Designing a small binder for Csf3

The starting design is a 64-residue minibinder with three helices, two of which lie against its target, the bacterial type IV CRISPR-associated protein Csf3.

Target sequence: MEPLRIEWQLSGPWCPPHGGIHLDGLIAWAVKEEALRSASSDTHAIDYETIISDLPFEKHESPEGWCWKASKLEVLGYQGQERRYLTAKTPVVDMALAIGRRVVEEKGGSTIDTVRGLGKNAALYYTLEHAQGFQAFCIGDHDALSELLEEIQAIGVKTRLGHGSLRPYDDGRLFRISIDEAAHEKWKRRNAPERLIEDMFPIVGSIQPPYWKPTGYCWAPF

Starting binder sequence: SAEKEWMRNMAEIYQDIVMAHERNPLTRDDLERLVREGMEKRGLKSEEDFERFLKHLRKKLFRE

Computed backbone of the complex, before any changes:
């Protein structure tokens, strides 16, 4: 287990989930995808709770609960946001993808679990964010993480619409991973069972994958 | 305890505001009003808590 920094580049805008994306949630998704490929004939037999119970991160334990030592993804080179509205001319299939299947891809926030109010005279929209990329920090197994990171081609919600696609580095990889001693402090920038840093705020959320199923109250960074 | 009750109240206000914003984008004035109303409904009177909560939500919703 080493202090690690992981980074990605975006090739275009991405759709941020409410609550952001946790690195351990992203890695749990990668573990699931690898298991799906390996179990080509019987995907219903996969026990996802067991598969994601042993991620390649160090644990942080406390009397109030435990979490993985893996931060949220931090946006790099933020450039702005735009809204895209769904109209009466929007095809039903595209509207369904934007609303009812928000949790199809890796889901980093509790709000993508809800479609409450979307079918009632409300304007339907989603946010596209323009940025250069992401970084995240963890205490983890470098080689295990490097293998799992190969599974990740896009980050965010609505990736089936082409959003959140990653741009390759010169070596053809979609990520960089390096030892970074700052990870000893920066992994704490996450939902947590206790105040890990001075400025934290209570939310309804999760402290472990899956993050789309909020389990109670926890602390979140500002 | 009092801390757990405060934590629950603030988290519920946060959840309500986020869901309203997803349904229809809030203005910054809407956000300030909804934070104030949510705290008043629950008997929360701290101006310091109001300012911290509003700052947090502006950062989350508007990237301020």
């Amino acid at each position: 287990m080493e202090p690690l920094r992981i980074e990605w580049q975006l090739s275009g805008p991405w759709c941020p989930p409410h609550g952001g994306i946790h690195l351990d949630g992203l890695i749990a998704w990668a573990v699931k995808e690898e298991a799906l490929r390996s179990a080509s004939s019987d995907t219903h037999a996969i026990d996802y709770e067991t598969i994601i119970s042993d991620l390649p991160f160090e644990k942080h334990e406390s009397p109030e609960g435990w979490c993985w030592k893996a931060s949220k993804l931090e946006v790099l080179g933020y450039q702005g946001q735009e809204r895209r509205y769904l109209t009466a001319k929007t095809p039903v299939v595209d509207m369904a993808l934007a609303i009812g299947r928000r949790v199809v891809e890796e889901k980093g926030g509790s709000t993508i679990d809800t479609v409450r109010g979307l079918g009632k005279n409300a304007a339907l929209y989603y946010t596209l964010e323009h940025a250069q990329g992401f970084q995240a920090f963890c205490i983890g197994d470098h080689d295990a993480l490097s293998e799992l990171l190969e599974e990740i081609q896009a980050i965010g919600v609505k990736t089936r619409l082409g959003h959140g696609s990653l741009r390759p580095y010169d070596d053809g990889r979609l990520f960089r991973i390096s030892i970074d001693e700052a990870a000893h402090e920066k992994w704490k920038r996450r939902n947590a069972p206790e105040r890990l840093i001075e400025d934290m705020f209570p939310i309804v959320g999760s402290i472990q994958p899956p993050y789309w199923k909020p389990t109670g109250y926890c602390w979140a960074p500002f | 305890s009092a801390e757990k009750e405060w934590m629950r109240n603030m988290a519920e206000i946060y959840q309500d505001i986020v869901m309203a914003h997803e349904r229809n984008p809030l203005t910054r004035d809407d956000l300030e009003r909804l934070v104030r109303e949510g705290m008043e409904k629950r008997g929360l009177k701290s101006e310091e808590d109001f300012e911290r909560f509003l700052k947090h939500l502006r950062k989350k919703l508007f990237r301020e």

The binder's first helix rests on a strand surface that includes the target's Phe201, Pro202, Ile203, Tyr217 and Trp219, and the loop after it reaches the target's Tyr125. The third helix covers the target's Phe201 and Phe222. All structures and binding outcomes here are computed predictions, with no measurement behind them.

Each step alters the best design so far, called the template. Changed residues always belong to the binder, and the partners they touch belong to Csf3.

Step 1 is Arg8Glu/His56Tyr. Arg8, in the first helix, lies against Tyr217, while His56, in the third, touches Phe201 and Phe222. What follows from reversing a charge and enlarging a ring?

Result: Predicted binding is stronger, and this becomes the template. Glu8 still meets Tyr217, and Tyr56 adds Ile203 to the histidine's partners. A larger ring plausibly suits this hydrophobic patch, but either change could be responsible.

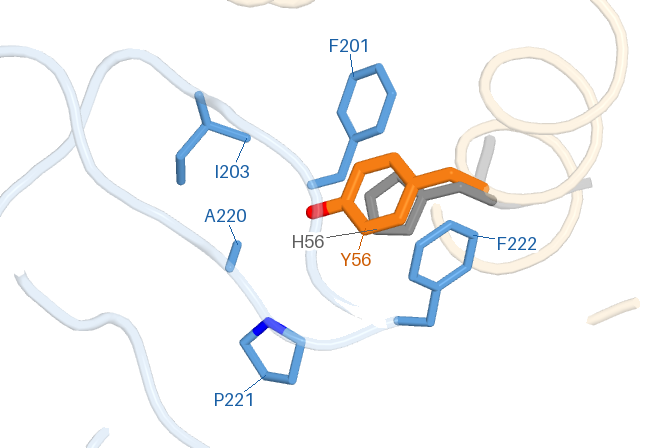
His56Tyr beside the target's Phe201, Ile203 and Phe222, with the old side chain gray, the new one orange and target residues blue. Each close-up shows one of several predicted models, with close polar atoms joined by dashes; the text counts only contacts that most of the models share.

Step 2 is Glu8Met/His21Asp. Glu8 touches Tyr217, and His21, late in the first helix, hydrogen bonds through its backbone to Tyr125. How does the binder fare with the acid moved to position 21?

Result: It is a poorer predicted binder, and the template stays. No reliable placement on the target emerges, so new contacts cannot be read. Aspartate favors helices less than most residues and may unsettle the backbone near Tyr125, though Met8 could also contribute.

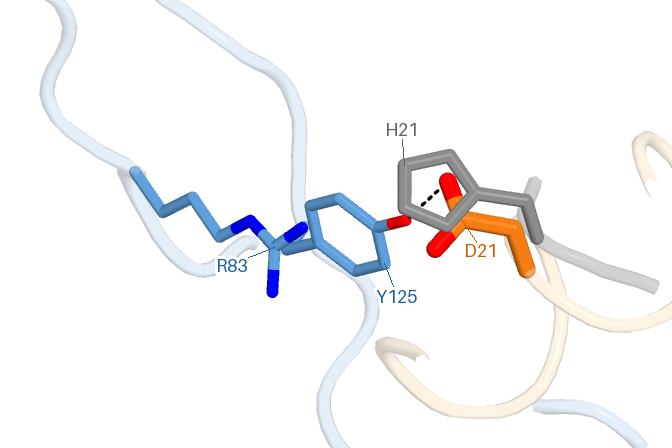
His21Asp with the target's Arg83 and Tyr125.

Step 3 is His21Leu/Glu22Lys. Next to His21 and its bond to Tyr125, the binder's Glu22 rests against the target's His18 and hydrogen bonds to it. Can leucine and lysine take their places?

Result: The predicted loss is large, with no dependable pose, and the pair is dropped. Leucine lacks histidine's polar ring, and lysine cannot accept a hydrogen bond as glutamate does. Both failed replacements of His21 hint that its side chain matters, but neither comes alone.

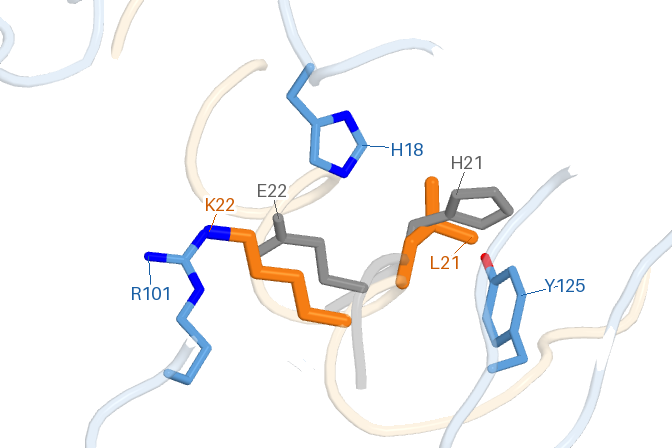
His21Leu/Glu22Lys laid onto the earlier design's pose, with the target's His18, Arg101 and Tyr125.

Step 4 is Arg23Glu/Pro25Ile. Arg23, at the end of the first helix, only grazes Ala123. Pro25, in the following loop, sits against Arg83 and Tyr125. What do an acid and a branched side chain do here?

Result: Predicted binding is reduced, so the template holds. Glu23 brushes Lys120 and Asn121, and Ile25 keeps the proline's partners, but the binder's His21 loses its bond to Tyr125. Proline's rigidity may help hold this turn in position, although the charge reversal cannot be excluded.

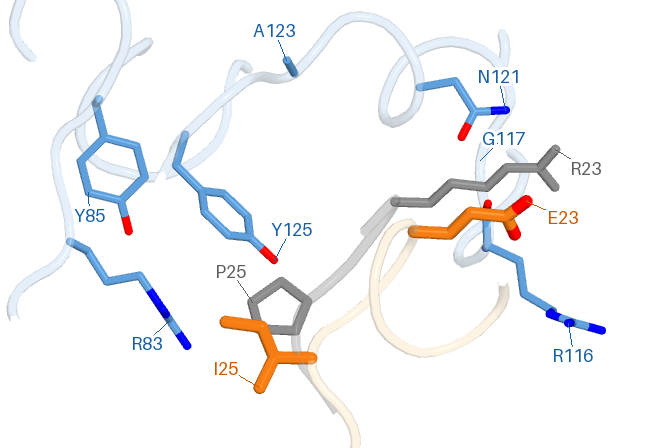
Arg23Glu/Pro25Ile near the target's Arg83, Asn121, Ala123 and Tyr125.

Step 5 is Glu8Gln, which swaps the acid lying against Tyr217 for an amide of similar shape. Does the charge matter?

Result: Predicted binding is essentially unchanged, and Glu8 stays. Gln8 touches the same tyrosine, while the binder's Met7 slips away from Tyr217 and Cys218. A negative charge at position 8 appears dispensable.

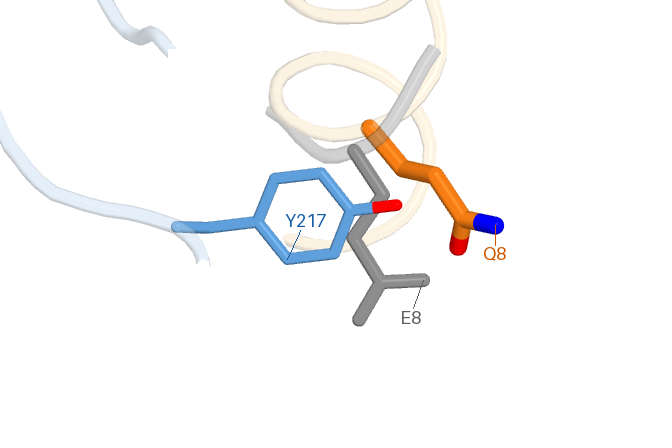
Glu8Gln next to the target's Tyr217.

Step 6 is Ala11Leu/Lys59Met. Ala11, in the first helix, sits against Pro202, Ile203 and Tyr217, and Lys59, in the third, lies on Phe222. How do these sites respond to more hydrophobic side chains?

Result: This is a much poorer predicted binder, with no trustworthy pose, and it is set aside. Alanine already reaches the target, so leucine probably lacks room and pushes the helix away. The effect of Met59 cannot be separated out.

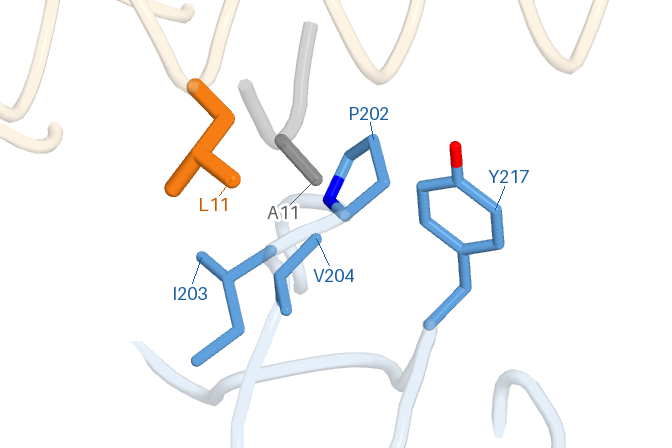
Ala11Leu among the target's Pro202, Ile203, Val204 and Tyr217.

Step 7 is Arg63Gly. Arg63, in the binder's tail, leans on Tyr78 and forms a salt bridge with Glu129. What happens when a side chain so near the chain's end is removed?

Result: The change is expected to hurt and is not kept. Gly63 makes only glancing contact with Tyr78 and Gln81, and the binder shifts. Arginine's long, positively charged side chain likely tethers this end.

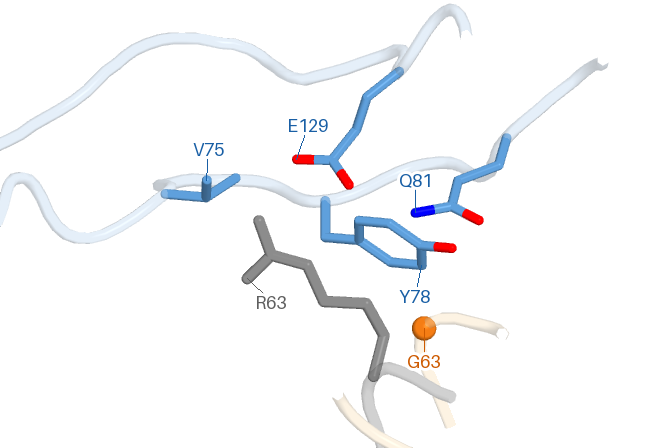
Arg63Gly with the target's Val75, Tyr78, Gln81 and Glu129.

Step 8 is Glu8Ile/Glu22Ala, removing two acids from the first helix. Glu8 touches Tyr217, and Glu22 hydrogen bonds to the target's His18. Where does this leave the binder?

Result: Predicted binding is about level, and the template stands. Ile8 still meets Tyr217, while Ala22 just skims Ala123 and Tyr125. The binder's Glu12 loses its hydrogen bond to Tyr217, but its Tyr14 now touches and bonds to the target's His18, perhaps standing in for Glu22.

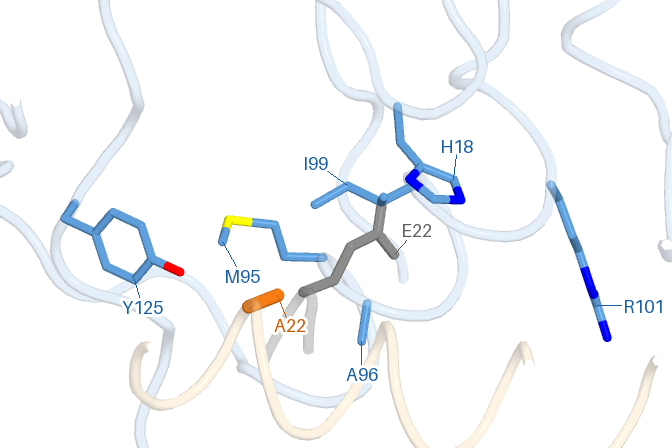
Glu22Ala with target residues including His18, Arg101 and Tyr125.

Step 9 is Tyr56Val. The tyrosine spans Phe201, Ile203 and Phe222 from the third helix. How does a small, branched side chain compare?

Result: There is no clear predicted difference, and Tyr56 remains. Val56 keeps both phenylalanines but loses Ile203, while the binder's Tyr14 gains contact with Phe201. Hydrophobic cover seems to be enough here, which argues against crediting step 1 to ring size.

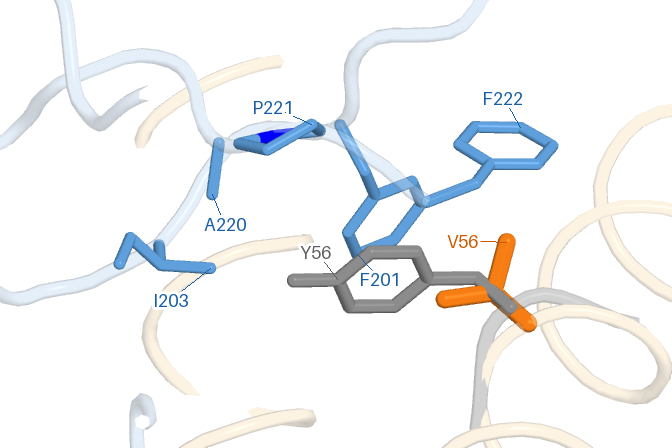
Tyr56Val beside the target's Phe201, Ile203 and Phe222.

Step 10 is Arg63Tyr, in the tail where arginine touches Tyr78 and pairs with Glu129. Can an aromatic ring do that job?

Result: Predicted binding is far weaker, the pose is uncertain, and Arg63 stays. Tyrosine offers bulk but no positive charge for Glu129. Why it fares worse than glycine is unexplained.

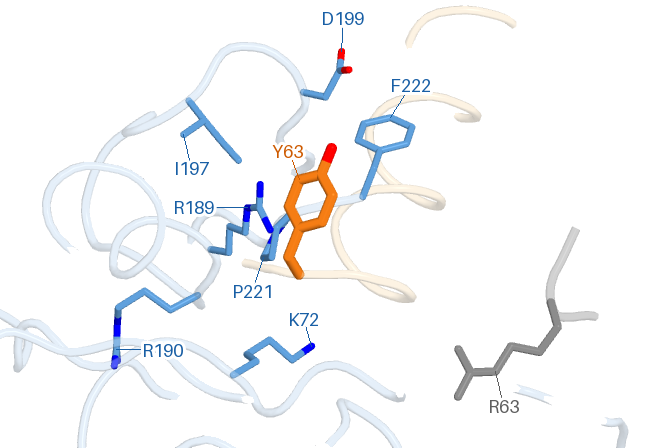
Arg63Tyr laid onto the earlier design's pose, with target residues including Lys72, Asp199 and Phe222.

Step 11 is Phe53Trp/Arg63Met. Phe53, in the third helix, contacts Phe201, and Arg63 again has Tyr78 and Glu129 as partners. What comes of a bigger ring and a long, neutral side chain?

Result: The pair brings a predicted loss and is discarded. Trp53 stays on Phe201, but the binder's Met10 loses that contact. Met63 keeps Tyr78 without the salt bridge. The binder's Arg52 gains a salt bridge to Asp199 and its Lys59 a hydrogen bond to the Phe222 backbone, apparently without compensating. The missing charge at 63 fits steps 7 and 10, though tryptophan's bulk may also cost something.

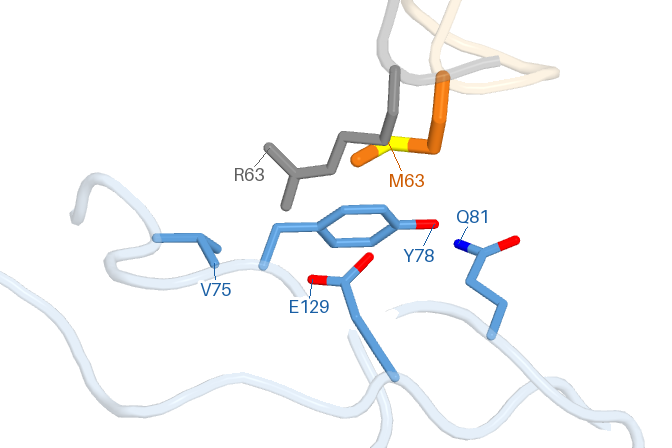
Arg63Met with the target's Val75, Tyr78, Gln81 and Glu129.

Step 12 is Met7Phe/Phe53Ile. Met7, in the first helix, lies against Pro202, Tyr217, Cys218 and Trp219, while Phe53 touches Phe201. What if one site gains a ring as the other gives one up?

Result: The predicted gain is large, making this the new template. Both residues keep their predecessors' partners, and the binder's Glu12 now also rests against Tyr217. A rigid phenyl ring may fit the proline and aromatic residues better than flexible methionine, and isoleucine may sit more easily by Phe201. The contacts do not reveal which matters more.

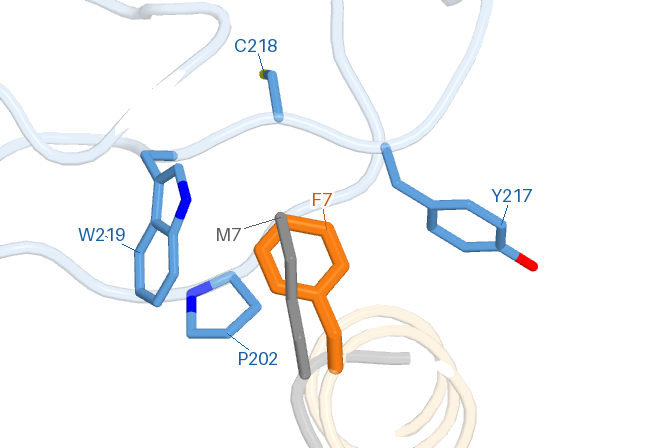
Met7Phe against the target's Pro202, Tyr217, Cys218 and Trp219.

Step 13 is Gln15Leu. Gln15, midway along the first helix, touches only Val204. How does a nonpolar side chain do in its place?

Result: Predicted binding is improved, and the change joins the template. The binder shifts, and Leu15 retains Val204 while reaching Leu97, Gly100 and Arg101 on a target helix. The binder's Glu12 gains contacts with Val104 and Gly109 and a hydrogen bond to the Ser110 backbone. Leucine probably suits this largely nonpolar gap because it can be buried without stranding a polar group.

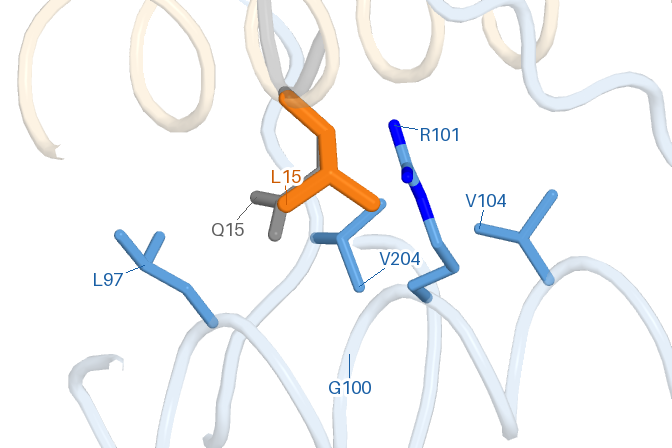
Gln15Leu with the old binder laid onto the new pose, among the target's Leu97, Gly100, Arg101, Val104 and Val204.

Step 14 is Phe7Lys/Met10Ala. Phe7 covers Pro202, Tyr217, Cys218 and Trp219, and Met10, one turn along, touches Phe201 and Pro202. What is the effect of a charge and a shorter side chain?

Result: Predicted binding is much weaker, no convincing pose is found, and the template is retained. Lysine would bring charge onto a hydrophobic surface and alanine would cover less of it, so either could be at fault.

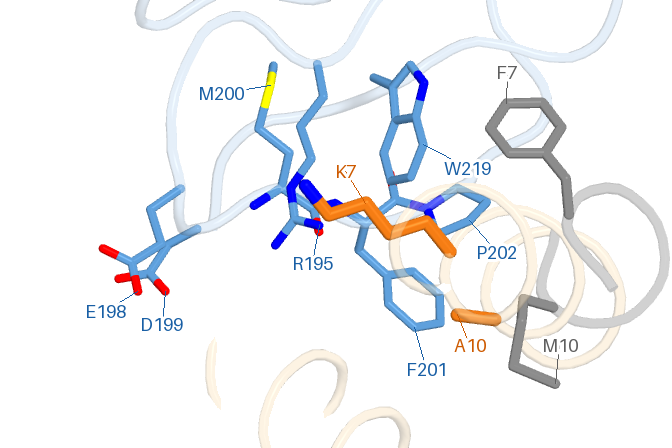
Phe7Lys/Met10Ala laid onto the earlier design's pose, near the target's Phe201, Pro202 and Trp219.

Step 15 is Phe7Leu/Ala11Asp. Phe7 lies in the patch around Trp219, with Ala11 nearby against Pro202, Ile203 and Tyr217. How do leucine and aspartate serve?

Result: These changes are expected to hurt greatly and are not adopted. The binder has no reliable placement. Like leucine in step 6, aspartate may be too big for position 11, and it would also bury a charge. Leu7 may contribute by giving up the ring.

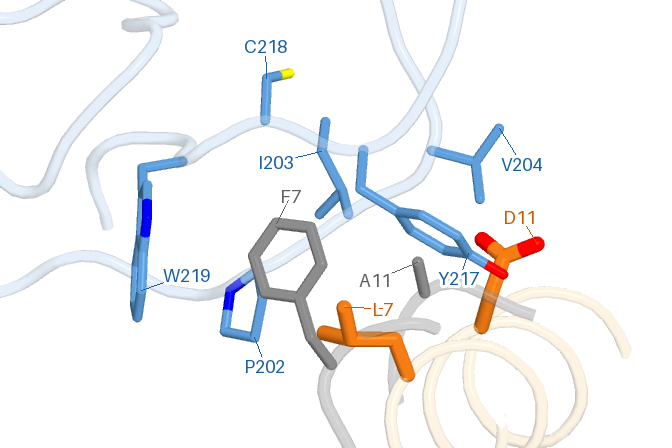
Phe7Leu/Ala11Asp with the target's Pro202, Ile203, Tyr217 and Trp219.

The best design is the template from step 13, carrying Met7Phe/Arg8Glu/Gln15Leu/Phe53Ile/His56Tyr. It is a far better predicted binder than the start, with a confidently modelled interface.

Final binder sequence: SAEKEWFENMAEIYLDIVMAHERNPLTRDDLERLVREGMEKRGLKSEEDFERILKYLRKKLFRE

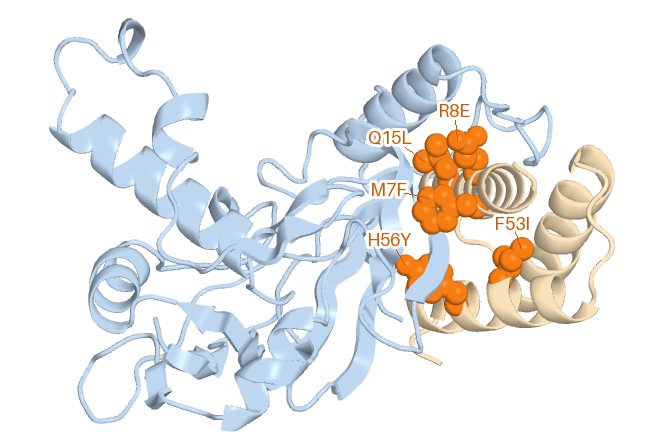
The whole final complex, with the target pale blue, the binder pale orange and side chains that differ from the start as orange spheres.

For Csf3, the predictions favor a hydrophobic helix face laid across the target's Phe201, Pro202, Ile203, Tyr217 and Trp219. On the binder, that means phenylalanine at 7, methionine at 10 and a small alanine at 11, with leucine at 15 extending toward the target's Leu97 and Val204. The third helix adds isoleucine at 53 and tyrosine or valine at 56, while position 8 tolerates glutamate, glutamine or isoleucine.

At the edges, the predictions favor keeping the binder's Arg63 for the target's Glu129, and its His21 and Pro25 beside the target's Tyr125. They disfavor removing the charge at 63, putting charge at 7 or 11, and adding bulk at 11. Of these preferences, those for Leu15 and Arg63 are the firmest, since single changes isolate them.